Shaping a minibinder against a NUDIX hydrolase

How does a small protein cover a surface where oily side chains lie beside charged ones and exposed backbone? Burying hydrocarbon is generally favorable, but polar groups that lose their water need new partners. This site on a NUDIX hydrolase from unclassified Oscillospiraceae poses that problem. All structures and binding effects here are computational predictions, with no experimental measurements behind them.

Target sequence: MRLLFDMDKKDYDPDGTKFFRPSVRGIIVRGGKLALVHSLKYDYYKFPGGGIDDGETHTATLVREVREETGLNVLPESVREYGYVYRAQKGKTEDIFVQENFYYFCGVSDVRSGTSLDGYEAEEQFTLEFAASRYAAEVNRTHDHGEKDGNERFAVMNERDTRVLEMLADELGL

Starting binder: MYELDVWVFDRKTGTLTFIVKELPEDDLLSDSELASSDPRALNAAARKVLRHYRSEPGIRAFANIREIQ

The binder meets the target with three strands. On the first, W7 rests against target R80 and F105, and F9 against G32 and L172 to L174. On the second, G14 forms a backbone hydrogen bond with target G32, L16 touches V29 and F105, and F18 meets R80. On the third, R60, F62 and N64 reach from target D170 to R2 and Y82. Every edit is to the binder and is made on, and judged against, the best design so far.

What does R11Q do in a binder loop?

Prediction: A gain, and Q11 is kept. Arginine and glutamine both only graze target G173, so the contacts do not explain the benefit.

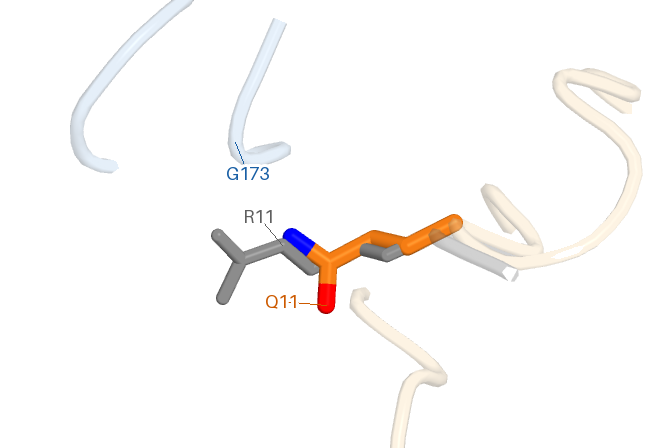
R11Q near target G173, with the old side chain gray, the new one orange and target residues blue. The close-ups each come from a single predicted structure, whose polar contacts are dashed; only those that persist from model to model count as bonds in the text.

How does F9L/R60E/F62L fare across the first and third strands?

Prediction: About neutral, so the edits are dropped. L9 keeps target L172 and L174 but loses G32, and E60 loses the hydrogen bond to the target's D170 backbone. L62 exchanges target R2 for F105. These effects may be small or may cancel.

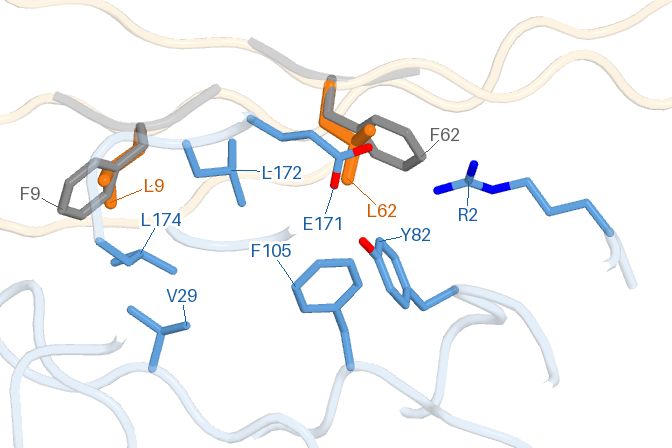
F62L and F9L with target R2, V29, Y82, F105, E171, L172 and L174.

What follows from F18D/R60V on the second and third strands?

Prediction: A large loss, with no reliable placement of the binder. F18 had lain against target R80, while R60 touched L172 and bonded to the D170 backbone. The shorter replacements may fail to reach these partners, though neither can be blamed alone.

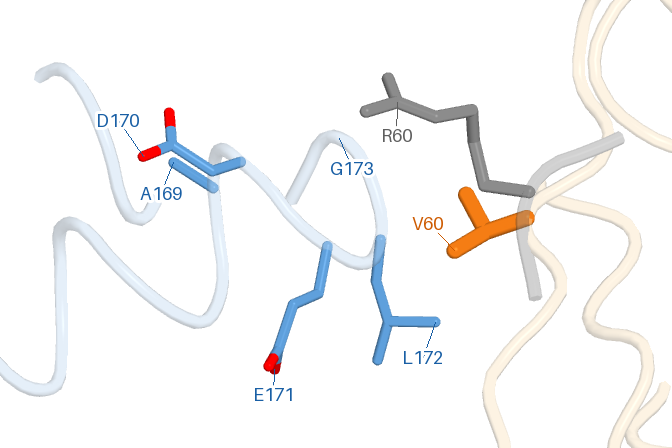
R60V laid onto the earlier pose, beside target A169 to G173.

What if N64L puts hydrocarbon in place of an amide on the third strand?

Prediction: Computed binding is stronger, and L64 stays. N64 made hydrogen bonds to target R2 and the Y82 backbone, whereas leucine nestles against both residues. Covering their nonpolar parts seems worth more here than bonds that water could also supply.

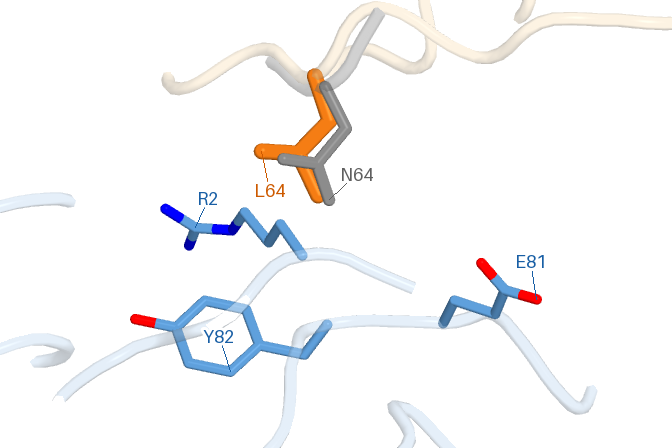
N64L with target R2, E81 and Y82.

How does the same substitute, leucine, perform in W7L on the first strand?

Prediction: Strongly deleterious, leaving no dependable pose. W7 had been seated on target F105. Leucine probably cannot replace the broad, flat surface of the tryptophan ring.

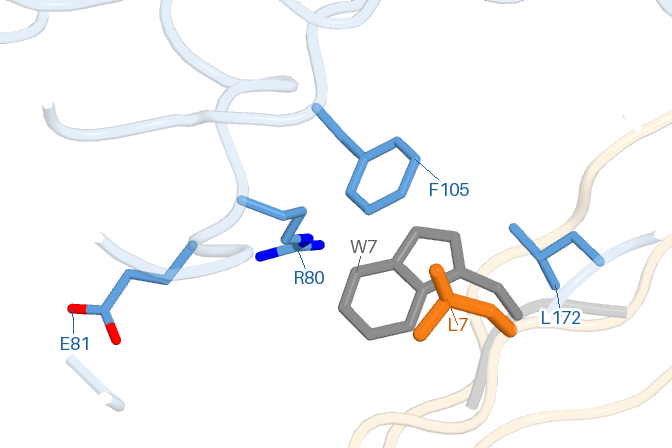
W7L with target R80, E81, F105 and L172.

What happens when F9M/F62I replaces aromatic rings on the first and third strands?

Prediction: A large gain, and both edits carry forward. M9 retains target G32, L172 and L174. I62 keeps target Y82, E171 and L172 while trading R2 for F105. Binder R60 also gains contact with target G173, and binder R66 with E81. Flexible methionine and branched isoleucine may fit better around L172, but the credit belongs to the pair.

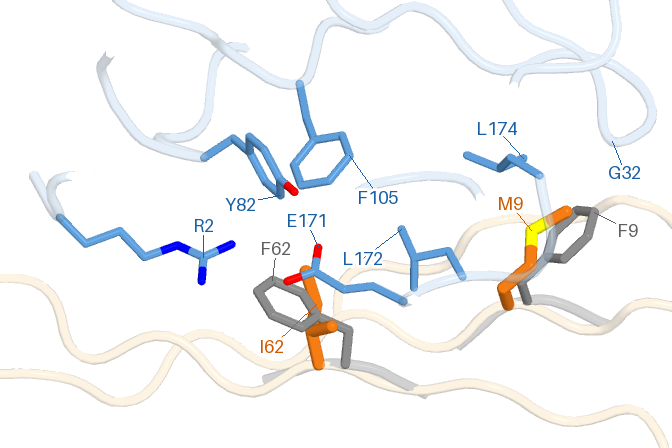
F62I and F9M with target R2, G32, Y82, F105, E171, L172 and L174.

Does R66N on the third strand change anything?

Prediction: Modelled binding is weaker. Both side chains touch target E81, but asparagine is uncharged, so it may forfeit some attraction to that glutamate.

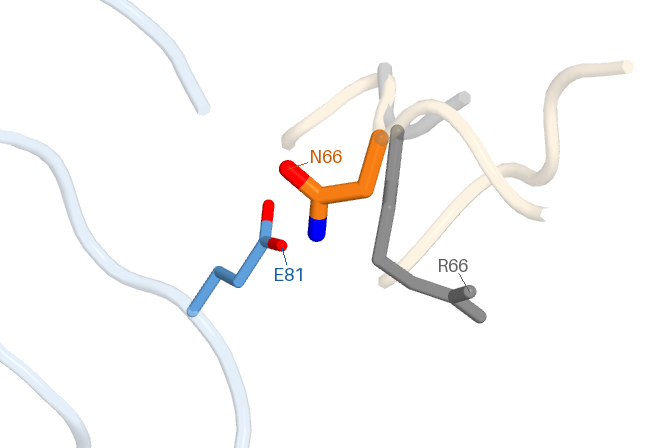
R66N beside target E81.

How does W7F/F18I, with smaller side chains on the first two strands, compare?

Prediction: Roughly neutral, and it is not adopted. F7 still meets target R80 and F105, and I18 still meets R80. Binder M9, L16 and I62 lose touch with target G32, L172 and F105, respectively, at no clear net cost.

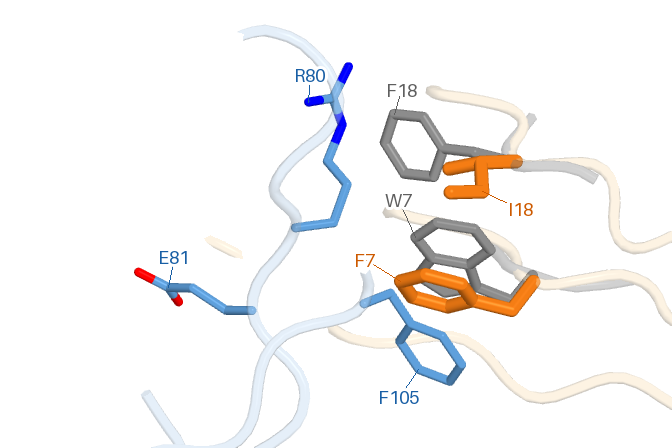
W7F and F18I with target R80, E81 and F105.

What does an amide do at position 64 when it comes as L64Q?

Prediction: The design is inferior by the score. Q64 touches target R2 and hydrogen-bonds to the Y82 backbone, but gives up leucine's packing against Y82. Binder M9 gains target V29 and binder N43 gains R2, while R60 loses G173 and R66 loses E81. As with asparagine, a hydrogen bond seems a poor exchange for nonpolar cover.

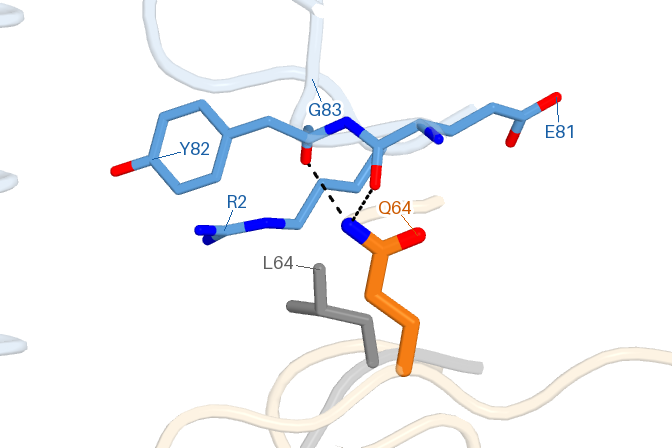
L64Q with target R2, E81, Y82 and G83.

What comes of W7F/R60K, which keeps a ring on the first strand and a positive charge on the third?

Prediction: A large loss, and the complex cannot be modelled with confidence. W7 had covered target R80 and F105, while R60 bonded to the D170 backbone and touched L172 and G173. W7F was tolerated alongside F18I, so the combination may matter.

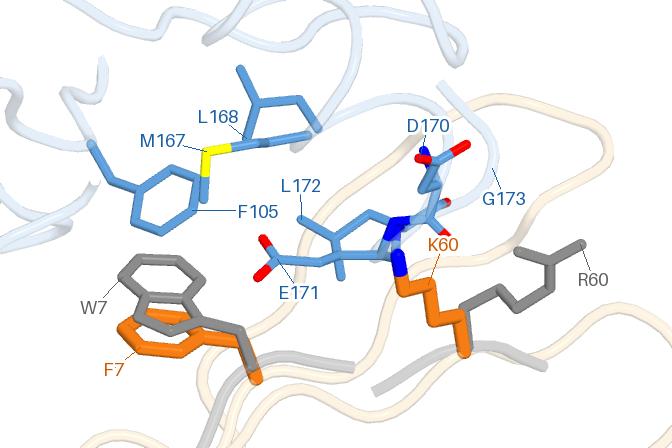
R60K and W7F laid onto the earlier pose, near target F105 and D170 to G173.

And F18Y/L50A/R60K, spanning two strands and the second helix?

Prediction: Beneficial, and all three edits are retained. Y18 stays against target R80 and adds a hydrogen bond to it. K60 keeps target L172 and G173 without the D170 bond, and position 50 has no lasting target contact before or after. Binder I62 loses target F105, and R66 slips from E81. The tyrosine hydroxyl is a plausible source of the gain, but no design isolates it.

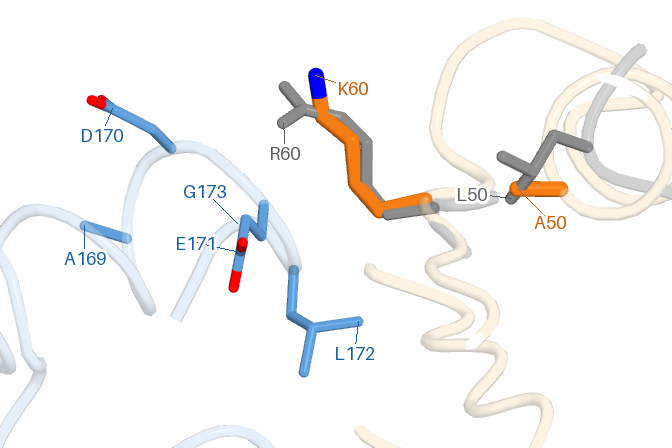
R60K and L50A with target A169 to G173.

What is the effect of L42R in the second helix?

Prediction: Computed binding is much weaker. Neither residue steadily touches the target, and binder I62 even regains target F105, so the contacts give no explanation. The new charge may disturb the binder's own fold.

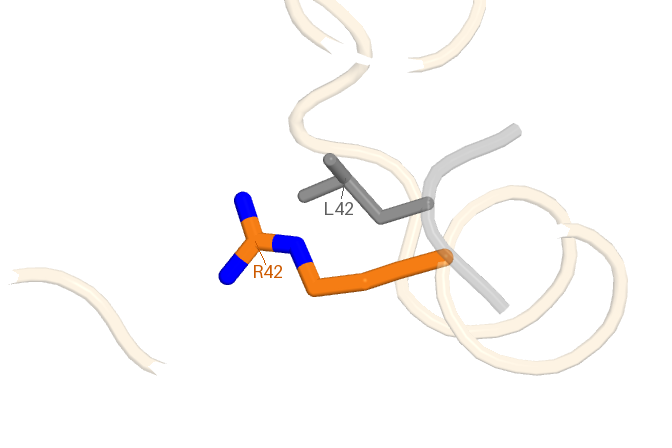
L42R, with no target residue close enough to draw.

Where does S30A/I62L/R66N, in a loop and the third strand, leave the design?

Prediction: It is inferior by the score. Position 30 stays off the interface, L62 adds target Y82 to E171 and L172, and position 66 only brushes E81 either way. The contacts do not reveal the cause, although R66N was deleterious alone.

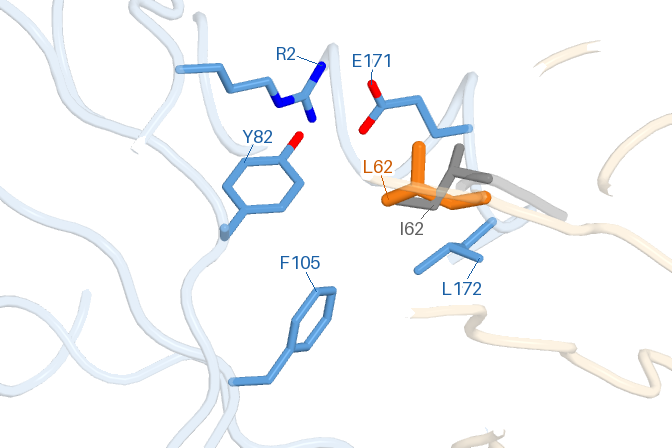
I62L with target R2, Y82, F105, E171 and L172.

How do the first and third strands respond to W7Y/A61L?

Prediction: A large loss. The binder adopts a different pose, in which Y7 touches target R80 but not F105. A61 had skimmed target E171 and L172, whereas L61 has no steady contact. Either the altered ring or the added bulk could drive the shift.

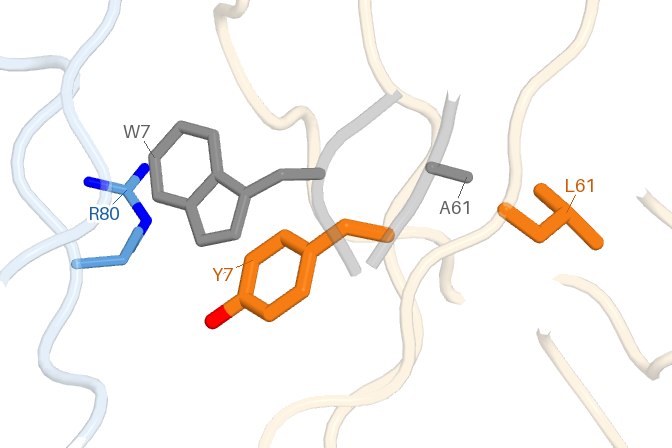
W7Y and A61L near target R80, with the old binder laid onto the new pose.

What about W7F/I62L/R66N on those same strands?

Prediction: Strongly deleterious. F7 keeps target R80 and F105, L62 adds Y82, and N66 settles against E81, so the contacts do not account for it. The loss exceeds that of S30A/I62L/R66N, which suggests a cost for the smaller ring in this setting.

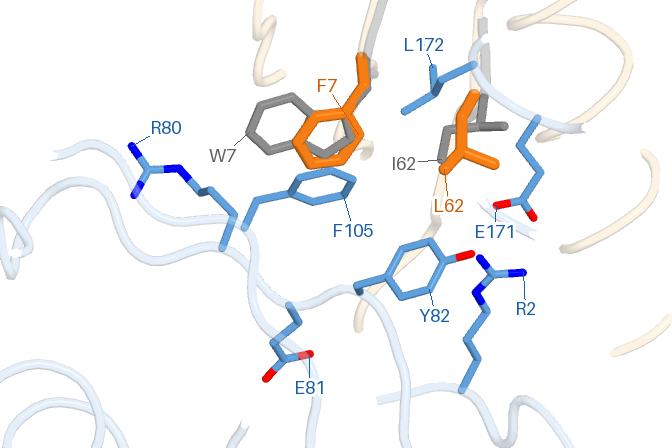
I62L and W7F with target R2, R80, E81, Y82, F105, E171 and L172.

What does removing a methyl group from the second helix, A46G, do?

Prediction: Expected binding is weaker. Neither residue holds a target contact. Glycine makes a backbone more flexible, so the helix may be less stable.

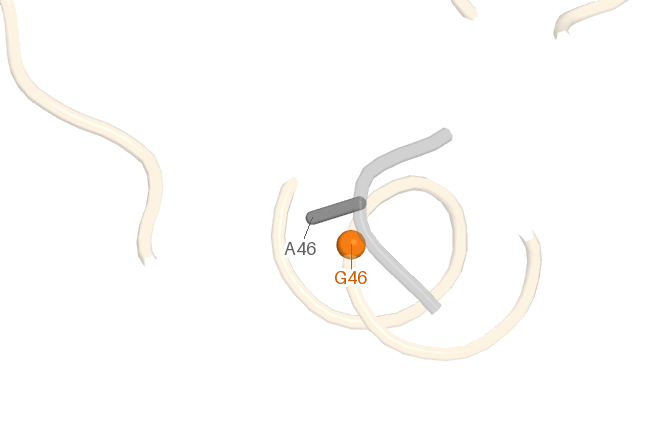
A46G, with no target residue within drawing range.

How does D5T/W7F/R54E fare, in the first strand and a loop?

Prediction: A loss. Positions 5 and 54 have no steady target contact before or after, F7 retains target R80 and F105, and binder K60 gains a hydrogen bond to the D170 backbone. The smaller ring or the altered charges could be responsible, but the contacts leave this open.

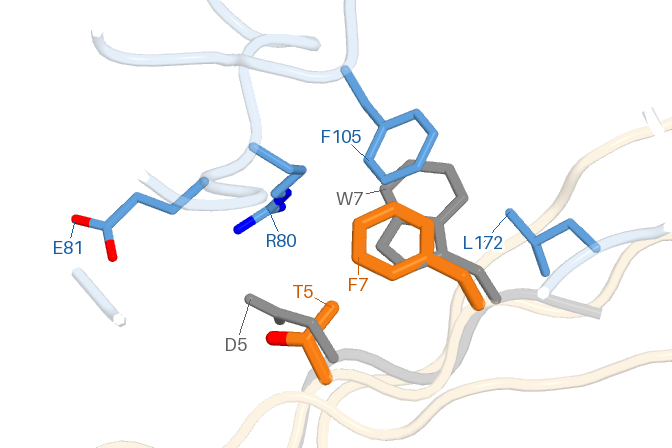
W7F and D5T with target R80, E81, F105 and L172.

What if Y18E on the second strand offers target R80 an opposite charge?

Prediction: Deleterious. E18 replaces tyrosine's hydrogen bond with a salt bridge to target R80, and binder E3 and D5 also bridge to it, while L64 loses target Y82. Charged groups are costly to strip of water, so these bridges may not repay the loss of a large uncharged side chain.

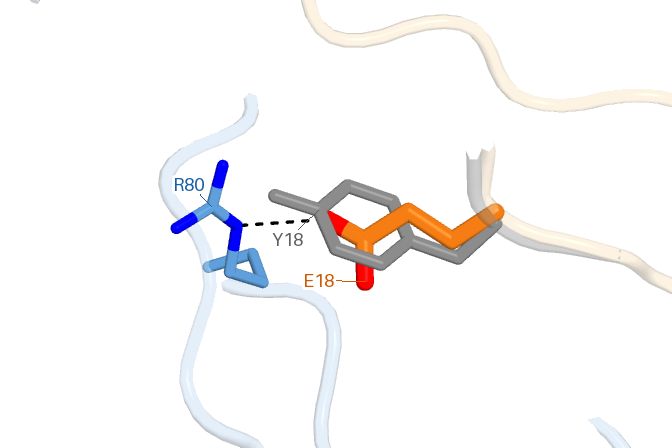
Y18E beside target R80.

The best design overall carries F9M/R11Q/F18Y/L50A/R60K/F62I/N64L. It shows a large predicted gain over the start, and its interface is modelled with confidence.

Final binder: MYELDVWVMDQKTGTLTYIVKELPEDDLLSDSELASSDPRALNAAARKVARHYRSEPGIKAIALIREIQ

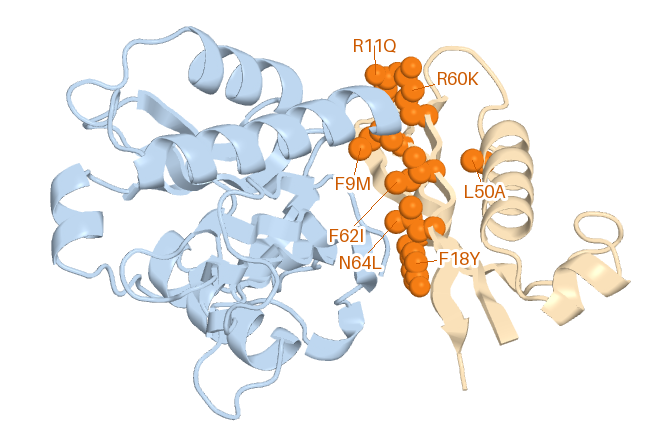
The final complex, with the target pale blue, the binder pale orange and side chains that differ from the start as orange spheres.

For this target, the predictions favor a mostly nonpolar strand face with a few well-placed hydrogen bonds. Binder position 7 does best with tryptophan against target R80 and F105, beside L16 on V29, F105 and L172. The aliphatic pair M9 and I62 suits the surface around target L172, and leucine at 64 covers R2 and Y82. Binder Y18 offers target R80 both a ring and a hydrogen bond, while G14 and Q11 bond to the target backbone at G32 and G173. Position 60 carries a long, positive side chain along target L172 and G173, though its bond to D170 appears dispensable.

The predictions argue against shrinking W7, where phenylalanine breaks even in only one combination. They also disfavor amides at 64, acidic residues at 18 and asparagine at 66. Away from the interface, they favor keeping L42 and A46 over arginine and glycine, probably because that helix supports the binding strands.